A binder for SsaO, a type III secretion apparatus protein from Salmonella enterica, faces a mixed chemical problem. The site is helical, and its leucine, isoleucine and methionine side chains lie among glutamates, arginines and glutamines. Covering the nonpolar groups also strips water from their polar neighbours, which then need new partners.

The target sequence: MLHQLMKIKQHRERGLRNELAHTTRLRQQVEQEISLLQQHRNEIKDKWQLACLELTGVIDHRVLIRWSEHMHSYQLKYEAIGQQISMQQQIHTRLTQEEIELQGMLRQVLRSQDKINYMILEGVDN

The starting binder, an antibody Fv: VH: QVQLQESGPGLVKPSQTLSLTCSFSGFSLSTGRYGVGWIRQPSGKGLEWLAYIYGDGTTDYNPSLKSRLTISKDTSKNQVSLKITSVTAADTAVYFCARFRRLYFDYWGQGTLVTVSS VL: DIQMTQSTSSLSASVGDRVTITCRASQRILGLLAWYQQKPGKAVKLLIYYADGLQSGVPSRFSGSGSGTDYTLTISSLQQEDFATYFCQQGYSLPLTFGQGTKLEIK

The predicted pose of the binder on its target:
């Protein structure tokens, strides 16, 4: 009975370790993506600032309309990347919560195994 | 054993509001770890995600339908509801509810057919 | 919106064959991809999460792989019960989107 229960707990431990490793790997990939998205948004911001400085020459109504549309296109790109960053941060938060929960479950299984092993050594179930 | 089951009206007239209920067992929304989402499949077409709601109340909607969708939960009854206003024939589909976790749907209901017809 | 494309809509194979089903995203999705199995008269079943994670209770003959935009589901030795439609789903951005499905027919 105790040896069968130990085998069940060992199977559960392996499952939890696999799930935790997969979750940790994905969280790390999401961290890298957030960093890359932040870098890309800063590049858009820099290009946007340079484009603001390039309005030169005779300024008529048509030049101002085209320039305004060009500035608006940068704003849209900047905001779209910002929305994607927010989505990836939400994903990161969920993965972090899952890691904490899986680590807690794993600790409980390991403690249960220690108790069963102590009982076997004391000869409780022969 | 996680189970989900959809219920709905079967037939709805155009311009009316479609109301769907997902009843589930084997898990609870009270922990905030799980959510429930709605997905639909028109005849001969692909799957379309509609919305999800987590136990903590966090919701997201498909932006193309957001103005017509409302998702809500009743944690004590293990139910999640979806309303779609101003329906048209384009809303005719099989509607599924499914448990949402980690950006995927790990348990699904069998689906319920809703037909929009005058 | 991220479009998920399964280039093959229908695939025929025999019991024992190795079968590969592909899914392509219109942009990179970081492996935030799931595979599902849909059989007539049965609830949809999750097979693979996060591109290569095997869902509990799914036979080990199922596996997932891929990165960036290109993902695959592999059945290493096709069984009679594997007749179904398979579809992918991305979780990288909203709206969550699905592939159109690949129907696997057993000869």
């Amino acid at each position: 009975m105790l040896h069968q229960l130990m085998k069940i707990k060992q199977h559960r431990e392996r499952g939890l370790r696999n799930e935790l490793a997969h979750t940790t790997r994905l969280r790390q990939q999401v961290e890298q993506e957030i960093s890359l998205l932040q870098q890309h948004r800063n590049e858009i911001k820099d290009k946007w600032q340079l484009a603001c400085l390039e309005l030169t020459g005779v300024i008529d109504h048509r030049v101002l309309i085209r320039w305004s549309e060009h500035m608006h296109s940068y704003q849209l790109k900047y905001e779209a990347i910002g929305q994607q960053i927010s989505m990836q941060q939400q994903i990161h938060t969920r993965l972090t919560q899952e890691e904490i929960e899986l680590q807690g479950m794993l600790r409980q299984v390991l403690r249960s195994q220690d108790k069963i092993n102590y009982m076997i050594l004391e000869g409780v179930d022969n | 054993q996680v189970q989900l089951q959809e219920s709905g009206p079967g037939l709805v007239k155009p311009s009316q509001t479609l109301s769907l209920t997902c009843s589930f067992s084997g898990f609870s929304l009270s922990t905030g770890r799980y959510g429930v989402g709605w997905i639909r499949q028109p005849s001969g077409k692909g799957l379309e995600w509609l919305a999800y709601i987590y136990g903590d109340g966090t919701t997201d909607y498909n932006p193309s339908l957001k103005s017509r969708l409302t998702i809500s939960k009743d944690t004590s009854k293990n139910q999640v509801s979806l309303k779609i206003t101003s329906v048209t024939a384009a809303d005719t589909a099989v509607y599924f509810c499914a448990r949402f976790r980690r950006l995927y749907f790990d348990y699904w209901g069998q689906g319920t057919l809703v037909t929009v017809s005058s | 919106d991220i479009q998920m494309t399964q280039s093959t809509s229908s695939l025929s194979a025999s019991v024992g064959d190795r079968v590969t089903i592909t899914c392509r995203a219109s942009q990179r999705i970081l492996g935030l991809l799931a595979w599902y199995q849909q059989k007539p008269g049965k609830a949809v079943k999750l097979l693979i999460y996060y591109a290569d994670g095997l869902q509990s209770g799914v036979p080990s003959r199922f596996s997932g792989s891929g990165s960036g935009t290109d993902y695959t589901l592999t059945i290493s030795s096709l069984q009679q019960e594997d007749f179904a439609t398979y579809f992918c789903q991305q979780g990288y951005s909203l709206p969550l989107t699905f592939g159109q499905g690949t129907k696997l027919e057993i000869k």

Binder residues are marked heavy or light and numbered sequentially along each chain, and unmarked residues belong to the target. All structures here are computed, so read every effect on binding as a prediction and not a measurement. Each step modifies the baseline, the best design so far.

We begin with light L94P in CDR-L3, where the leucine rests against M87. If this swap is built into the binder, the target is predicted to find it a far looser partner. The variant has no reliable placement, so there are no new contacts to read. Proline restricts the backbone and may distort the loop. We keep the starting design.

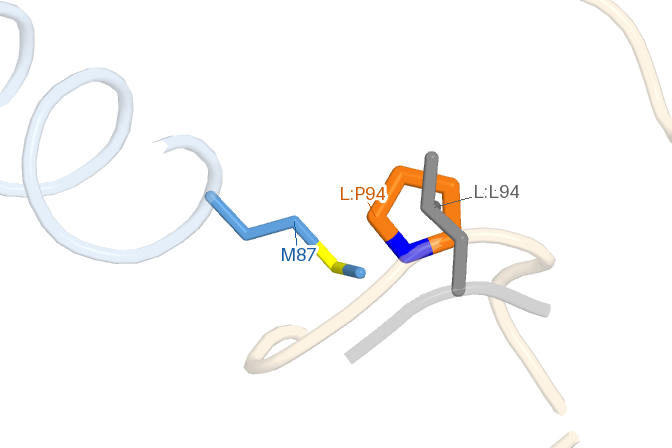
Light L94P beside M87, with the old side chain in gray, the new one in orange and the target in blue. In every panel, a dashed line is a polar contact in that particular model; the text goes by what most predictions agree on, which may be fewer bonds.

Step two combines light D52E/Y92R. In CDR-L2, the aspartate hydrogen-bonds to H22 and forms a salt bridge with R25. In CDR-L3, the tyrosine lies against E33, Q84 and Q88, with a hydrogen bond to E33 and backbone hydrogen bonds to both glutamines. Predicted binding, given this pair, drops steeply. The model cannot settle how the partners meet. Arginine might seem a natural match for E33, but it may be a poor substitute for a packed ring, although the two swaps cannot be separated here. Neither is kept.

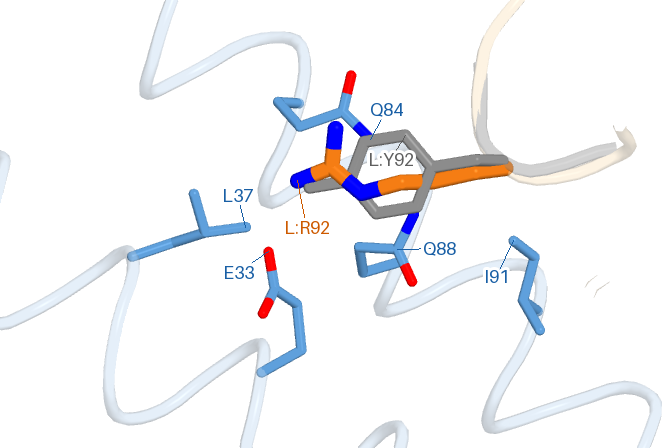
Light Y92R, overlaid on the earlier design's pose, with E33, L37, Q84, Q88 and I91.

Step three, light D52N, removes the charge from the aspartate that meets H22 and R25. Modelled binding with this swap improves. The asparagine keeps the hydrogen bond to H22 and gives up the salt bridge. Elsewhere, heavy R101 trades E19 for E101, light L32 shifts from L26 to I91, and light Y49 leaves H22 to hydrogen-bond with E19. A neutral amide is cheaper to desolvate than a carboxylate, which may outweigh the lost ion pair. This variant becomes the baseline.

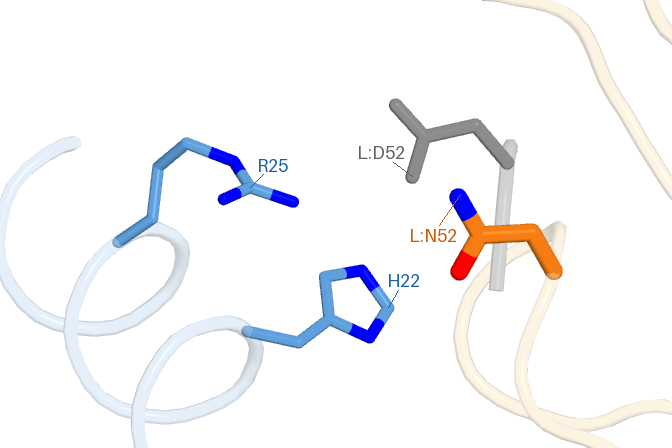
Light D52N with H22 and R25.

Step four, light Y92A, takes away the ring that touches E33, Q84 and Q88. On this prediction, the swap would make binding much weaker. No dependable complex emerges. Because the swap comes alone, we can infer that the tyrosine side chain matters, probably by spanning both helical stretches of the site. The baseline stands.

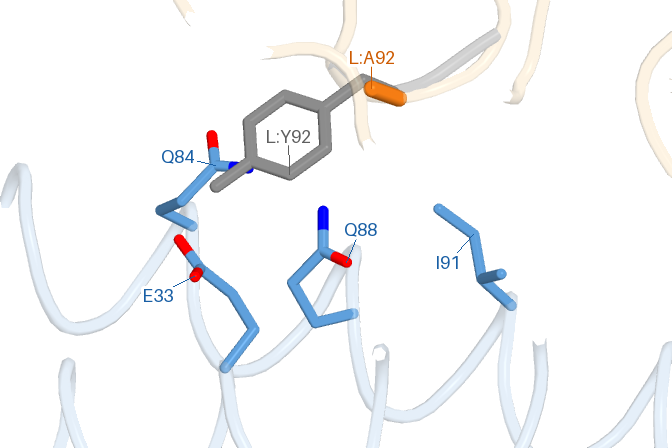
Light Y92A, overlaid on the earlier design's pose, with E33, Q84, Q88 and I91.

Step five is heavy D60N/R102A. The CDR-H2 aspartate only grazes Q90, while the CDR-H3 arginine forms salt bridges with E19 and E98 and leans on the latter. The pair is expected to raise affinity for the target. Heavy N60 now hydrogen-bonds to Q90, and heavy A102 just brushes I91 and R94. Heavy R101 loses its bridge to E101, and both heavy L103 and light L32 come away from I91. Perhaps two adjacent arginines crowd the loop, or perhaps the new hydrogen bond helps, but neither swap can take the credit alone. Both carry forward.

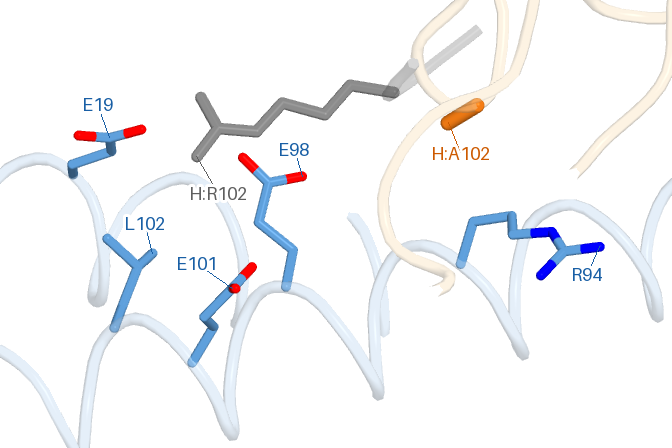
Heavy R102A with E19, R94, E98, E101 and L102.

Step six, heavy L103F, replaces a CDR-H3 leucine that at this point has no consistent contact with the target. The binder's computed grip is thereby tightened. The phenylalanine lies against M87, I91 and R94, and light L32 regains I91. The larger ring probably reaches nonpolar surface that leucine covers poorly, including the hydrocarbon stem of R94. The swap joins the baseline.

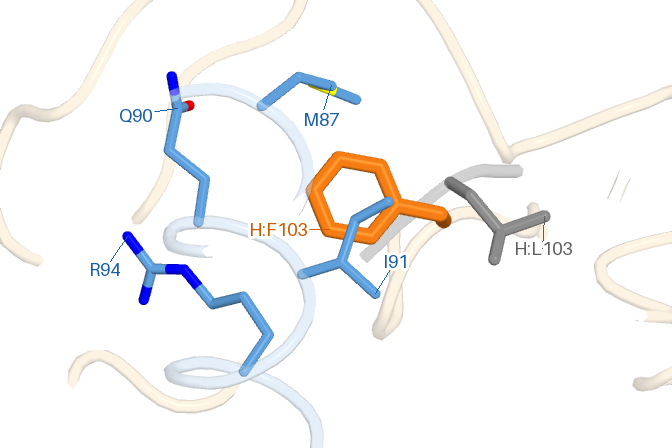
Heavy L103F with M87, Q90, I91 and R94.

Step seven makes the same exchange in CDR-L1, light L32F, where the leucine touches L26 and I91. With this swap installed, the target is expected to find the binder a looser partner. The ring keeps both contacts and adds V30 and L95, while heavy A102 slips off R94. The contacts do not readily explain the result, though the added bulk may nudge neighbouring loops out of place. The leucine stays.

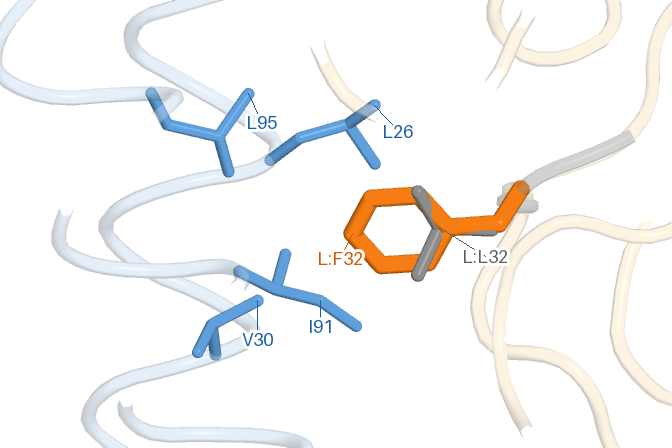
Light L32F with L26, V30, I91 and L95.

Step eight is heavy Y54L/light R28H. The CDR-H2 tyrosine presses against R94, and the CDR-L1 arginine forms a salt bridge with E33. Given these swaps, predicted binding drops. The leucine still touches R94, but heavy D56 loses its salt bridge to that residue and heavy T58 its hydrogen bond. The histidine touches and hydrogen-bonds to E33 without pairing charges. Either set of losses could be responsible, and both swaps are set aside.

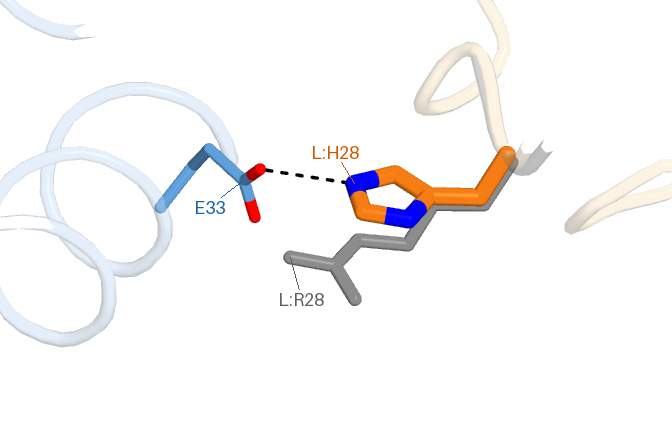
Light R28H with E33.

Step nine tries light L94P on the current baseline, where the leucine still sits on M87. Computed binding with the proline worsens. This time a complex can be modelled: proline touches M87, and light Y92 and light S93 gain hydrogen bonds to Q84, but heavy F103 leaves M87 and heavy A102 leaves R94. A reshaped CDR-L3 may disturb the seating of CDR-H3. The baseline is unchanged.

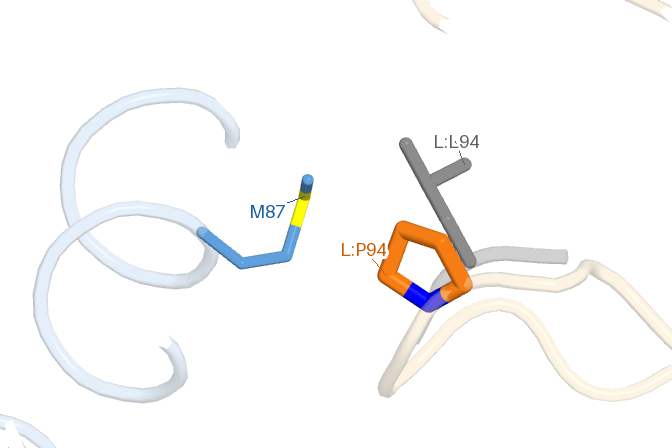
Light L94P with M87.

Step ten pairs light Y49S/L94I. The framework tyrosine lies against E19 and H22, and the leucine against M87. On this prediction, the pair would make binding little different. The serine makes no lasting contact, while the isoleucine keeps M87. In CDR-H3, heavy R101 loses E19, heavy A102 gains L95, and heavy F103 moves from M87 and I91 to L26. Both swaps may be tolerated, or their effects may cancel. Neither is adopted.

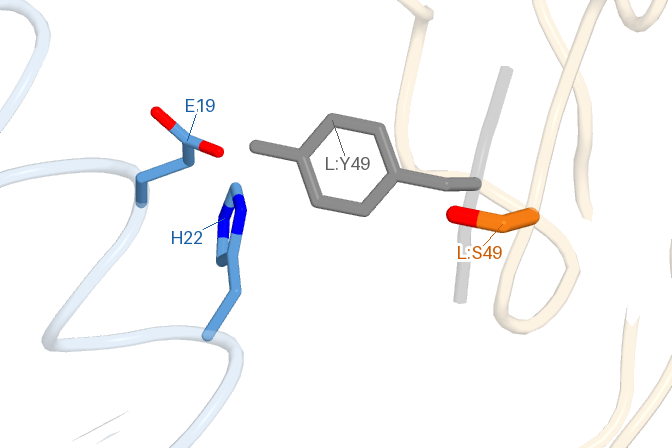
Light Y49S with E19 and H22.

Step eleven, heavy Y54S, puts a small polar group in place of the ring beside R94. This swap is expected to lower affinity. The serine hardly reaches R94, which also loses its salt bridge with heavy D56, its hydrogen bond with heavy T58 and its backbone hydrogen bond with heavy G32. The ring seems to hold the flexible arginine where these partners can reach it. We retain the tyrosine.

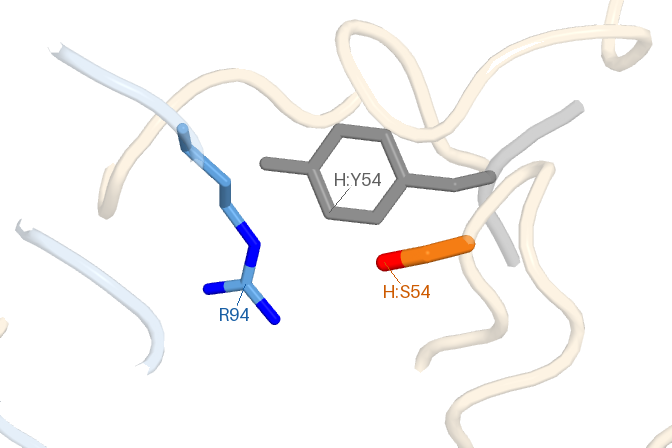
Heavy Y54S with R94.

In step twelve the binder is altered by heavy Y54D, exchanging that same ring on R94 for a negative charge. Its modelled grip is thereby loosened. The aspartate does form a salt bridge with R94, and heavy Y52 and heavy F100 also make contact, but the bonds from heavy G32, D56 and T58 disappear. Every variant lacking this tyrosine loses the heavy D56 and T58 interactions, which suggests that positioning R94 is worth more than a replacement ion pair. The baseline stands.

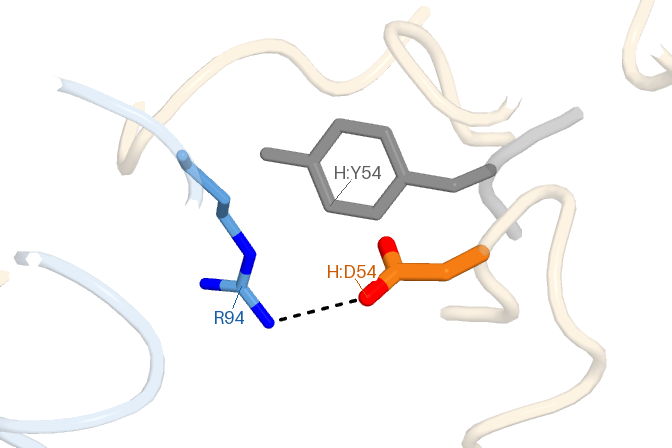
Heavy Y54D with R94.

Step thirteen is heavy G32E/F103R. The CDR-H1 glycine makes a backbone hydrogen bond to R94, and the phenylalanine covers M87, I91 and R94. If both swaps are made, the target is predicted to find the binder a much looser partner. The variant cannot be placed with confidence. Arginine would bring positive charge to a nonpolar patch beside R94, and glutamate may not fit where glycine does, but their shares of the damage are unknown. Both are discarded.

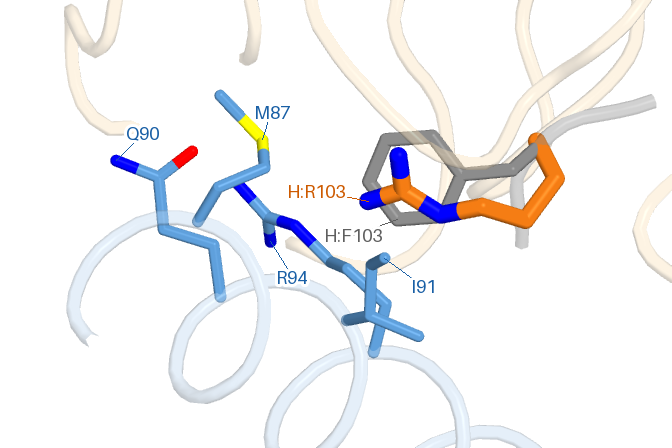
Heavy F103R with M87, Q90, I91 and R94.

Step fourteen, heavy A102V, enlarges the alanine that rests on R94. Given this swap, predicted binding stays about level. The valine touches both R94 and L95, and CDR-L3 gains hydrogen bonds to Q84, but heavy F103 loses its packing against M87, I91 and R94. The gains and losses plausibly balance, and the alanine remains.

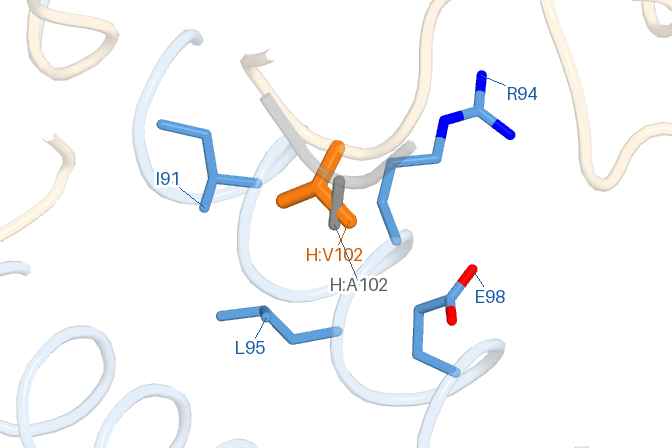
Heavy A102V with I91, R94, L95 and E98.

The best design overall carries heavy D60N/R102A/L103F and light D52N. It is predicted to bind far better than the start, with moderate confidence in its modelled interface.

Its sequence: VH: QVQLQESGPGLVKPSQTLSLTCSFSGFSLSTGRYGVGWIRQPSGKGLEWLAYIYGDGTTNYNPSLKSRLTISKDTSKNQVSLKITSVTAADTAVYFCARFRAFYFDYWGQGTLVTVSS VL: DIQMTQSTSSLSASVGDRVTITCRASQRILGLLAWYQQKPGKAVKLLIYYANGLQSGVPSRFSGSGSGTDYTLTISSLQQEDFATYFCQQGYSLPLTFGQGTKLEIK

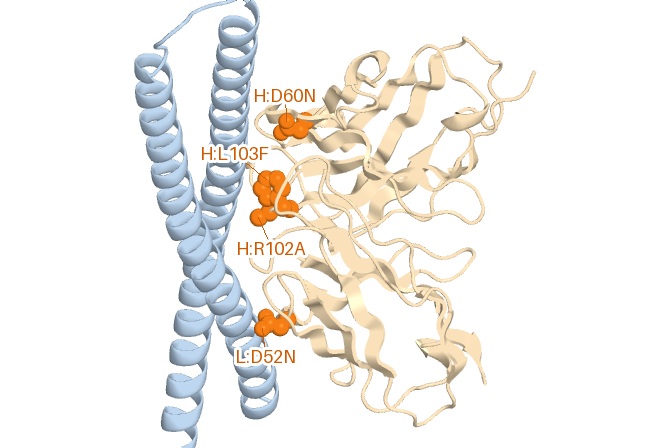
The whole final complex, with the target in pale blue, the binder in pale orange and the side chains that differ from the start as orange spheres.

What does this target want from a binder? The predictions favor an organized setting for R94: tyrosine at heavy 54, supported by polar bonds from heavy G32, D56 and T58. They favor phenylalanine at heavy 103 over M87 and I91, tyrosine at light 92 between E33 and Q88, and a neutral amide at light 52 facing H22. In the best model, heavy R33, heavy R101 and light R28 pair with target glutamates, while light L30, L32, Y50 and L94 cover nonpolar surface. A small side chain at heavy 102 and asparagine at heavy 60 are favored as a pair.

The predictions argue against proline at light 94, phenylalanine at light 32, and trading the rings at heavy 54 or light 92 for small side chains. They also caution against replacing a packed ring with a charged residue, even when an opposite charge lies close by on the target.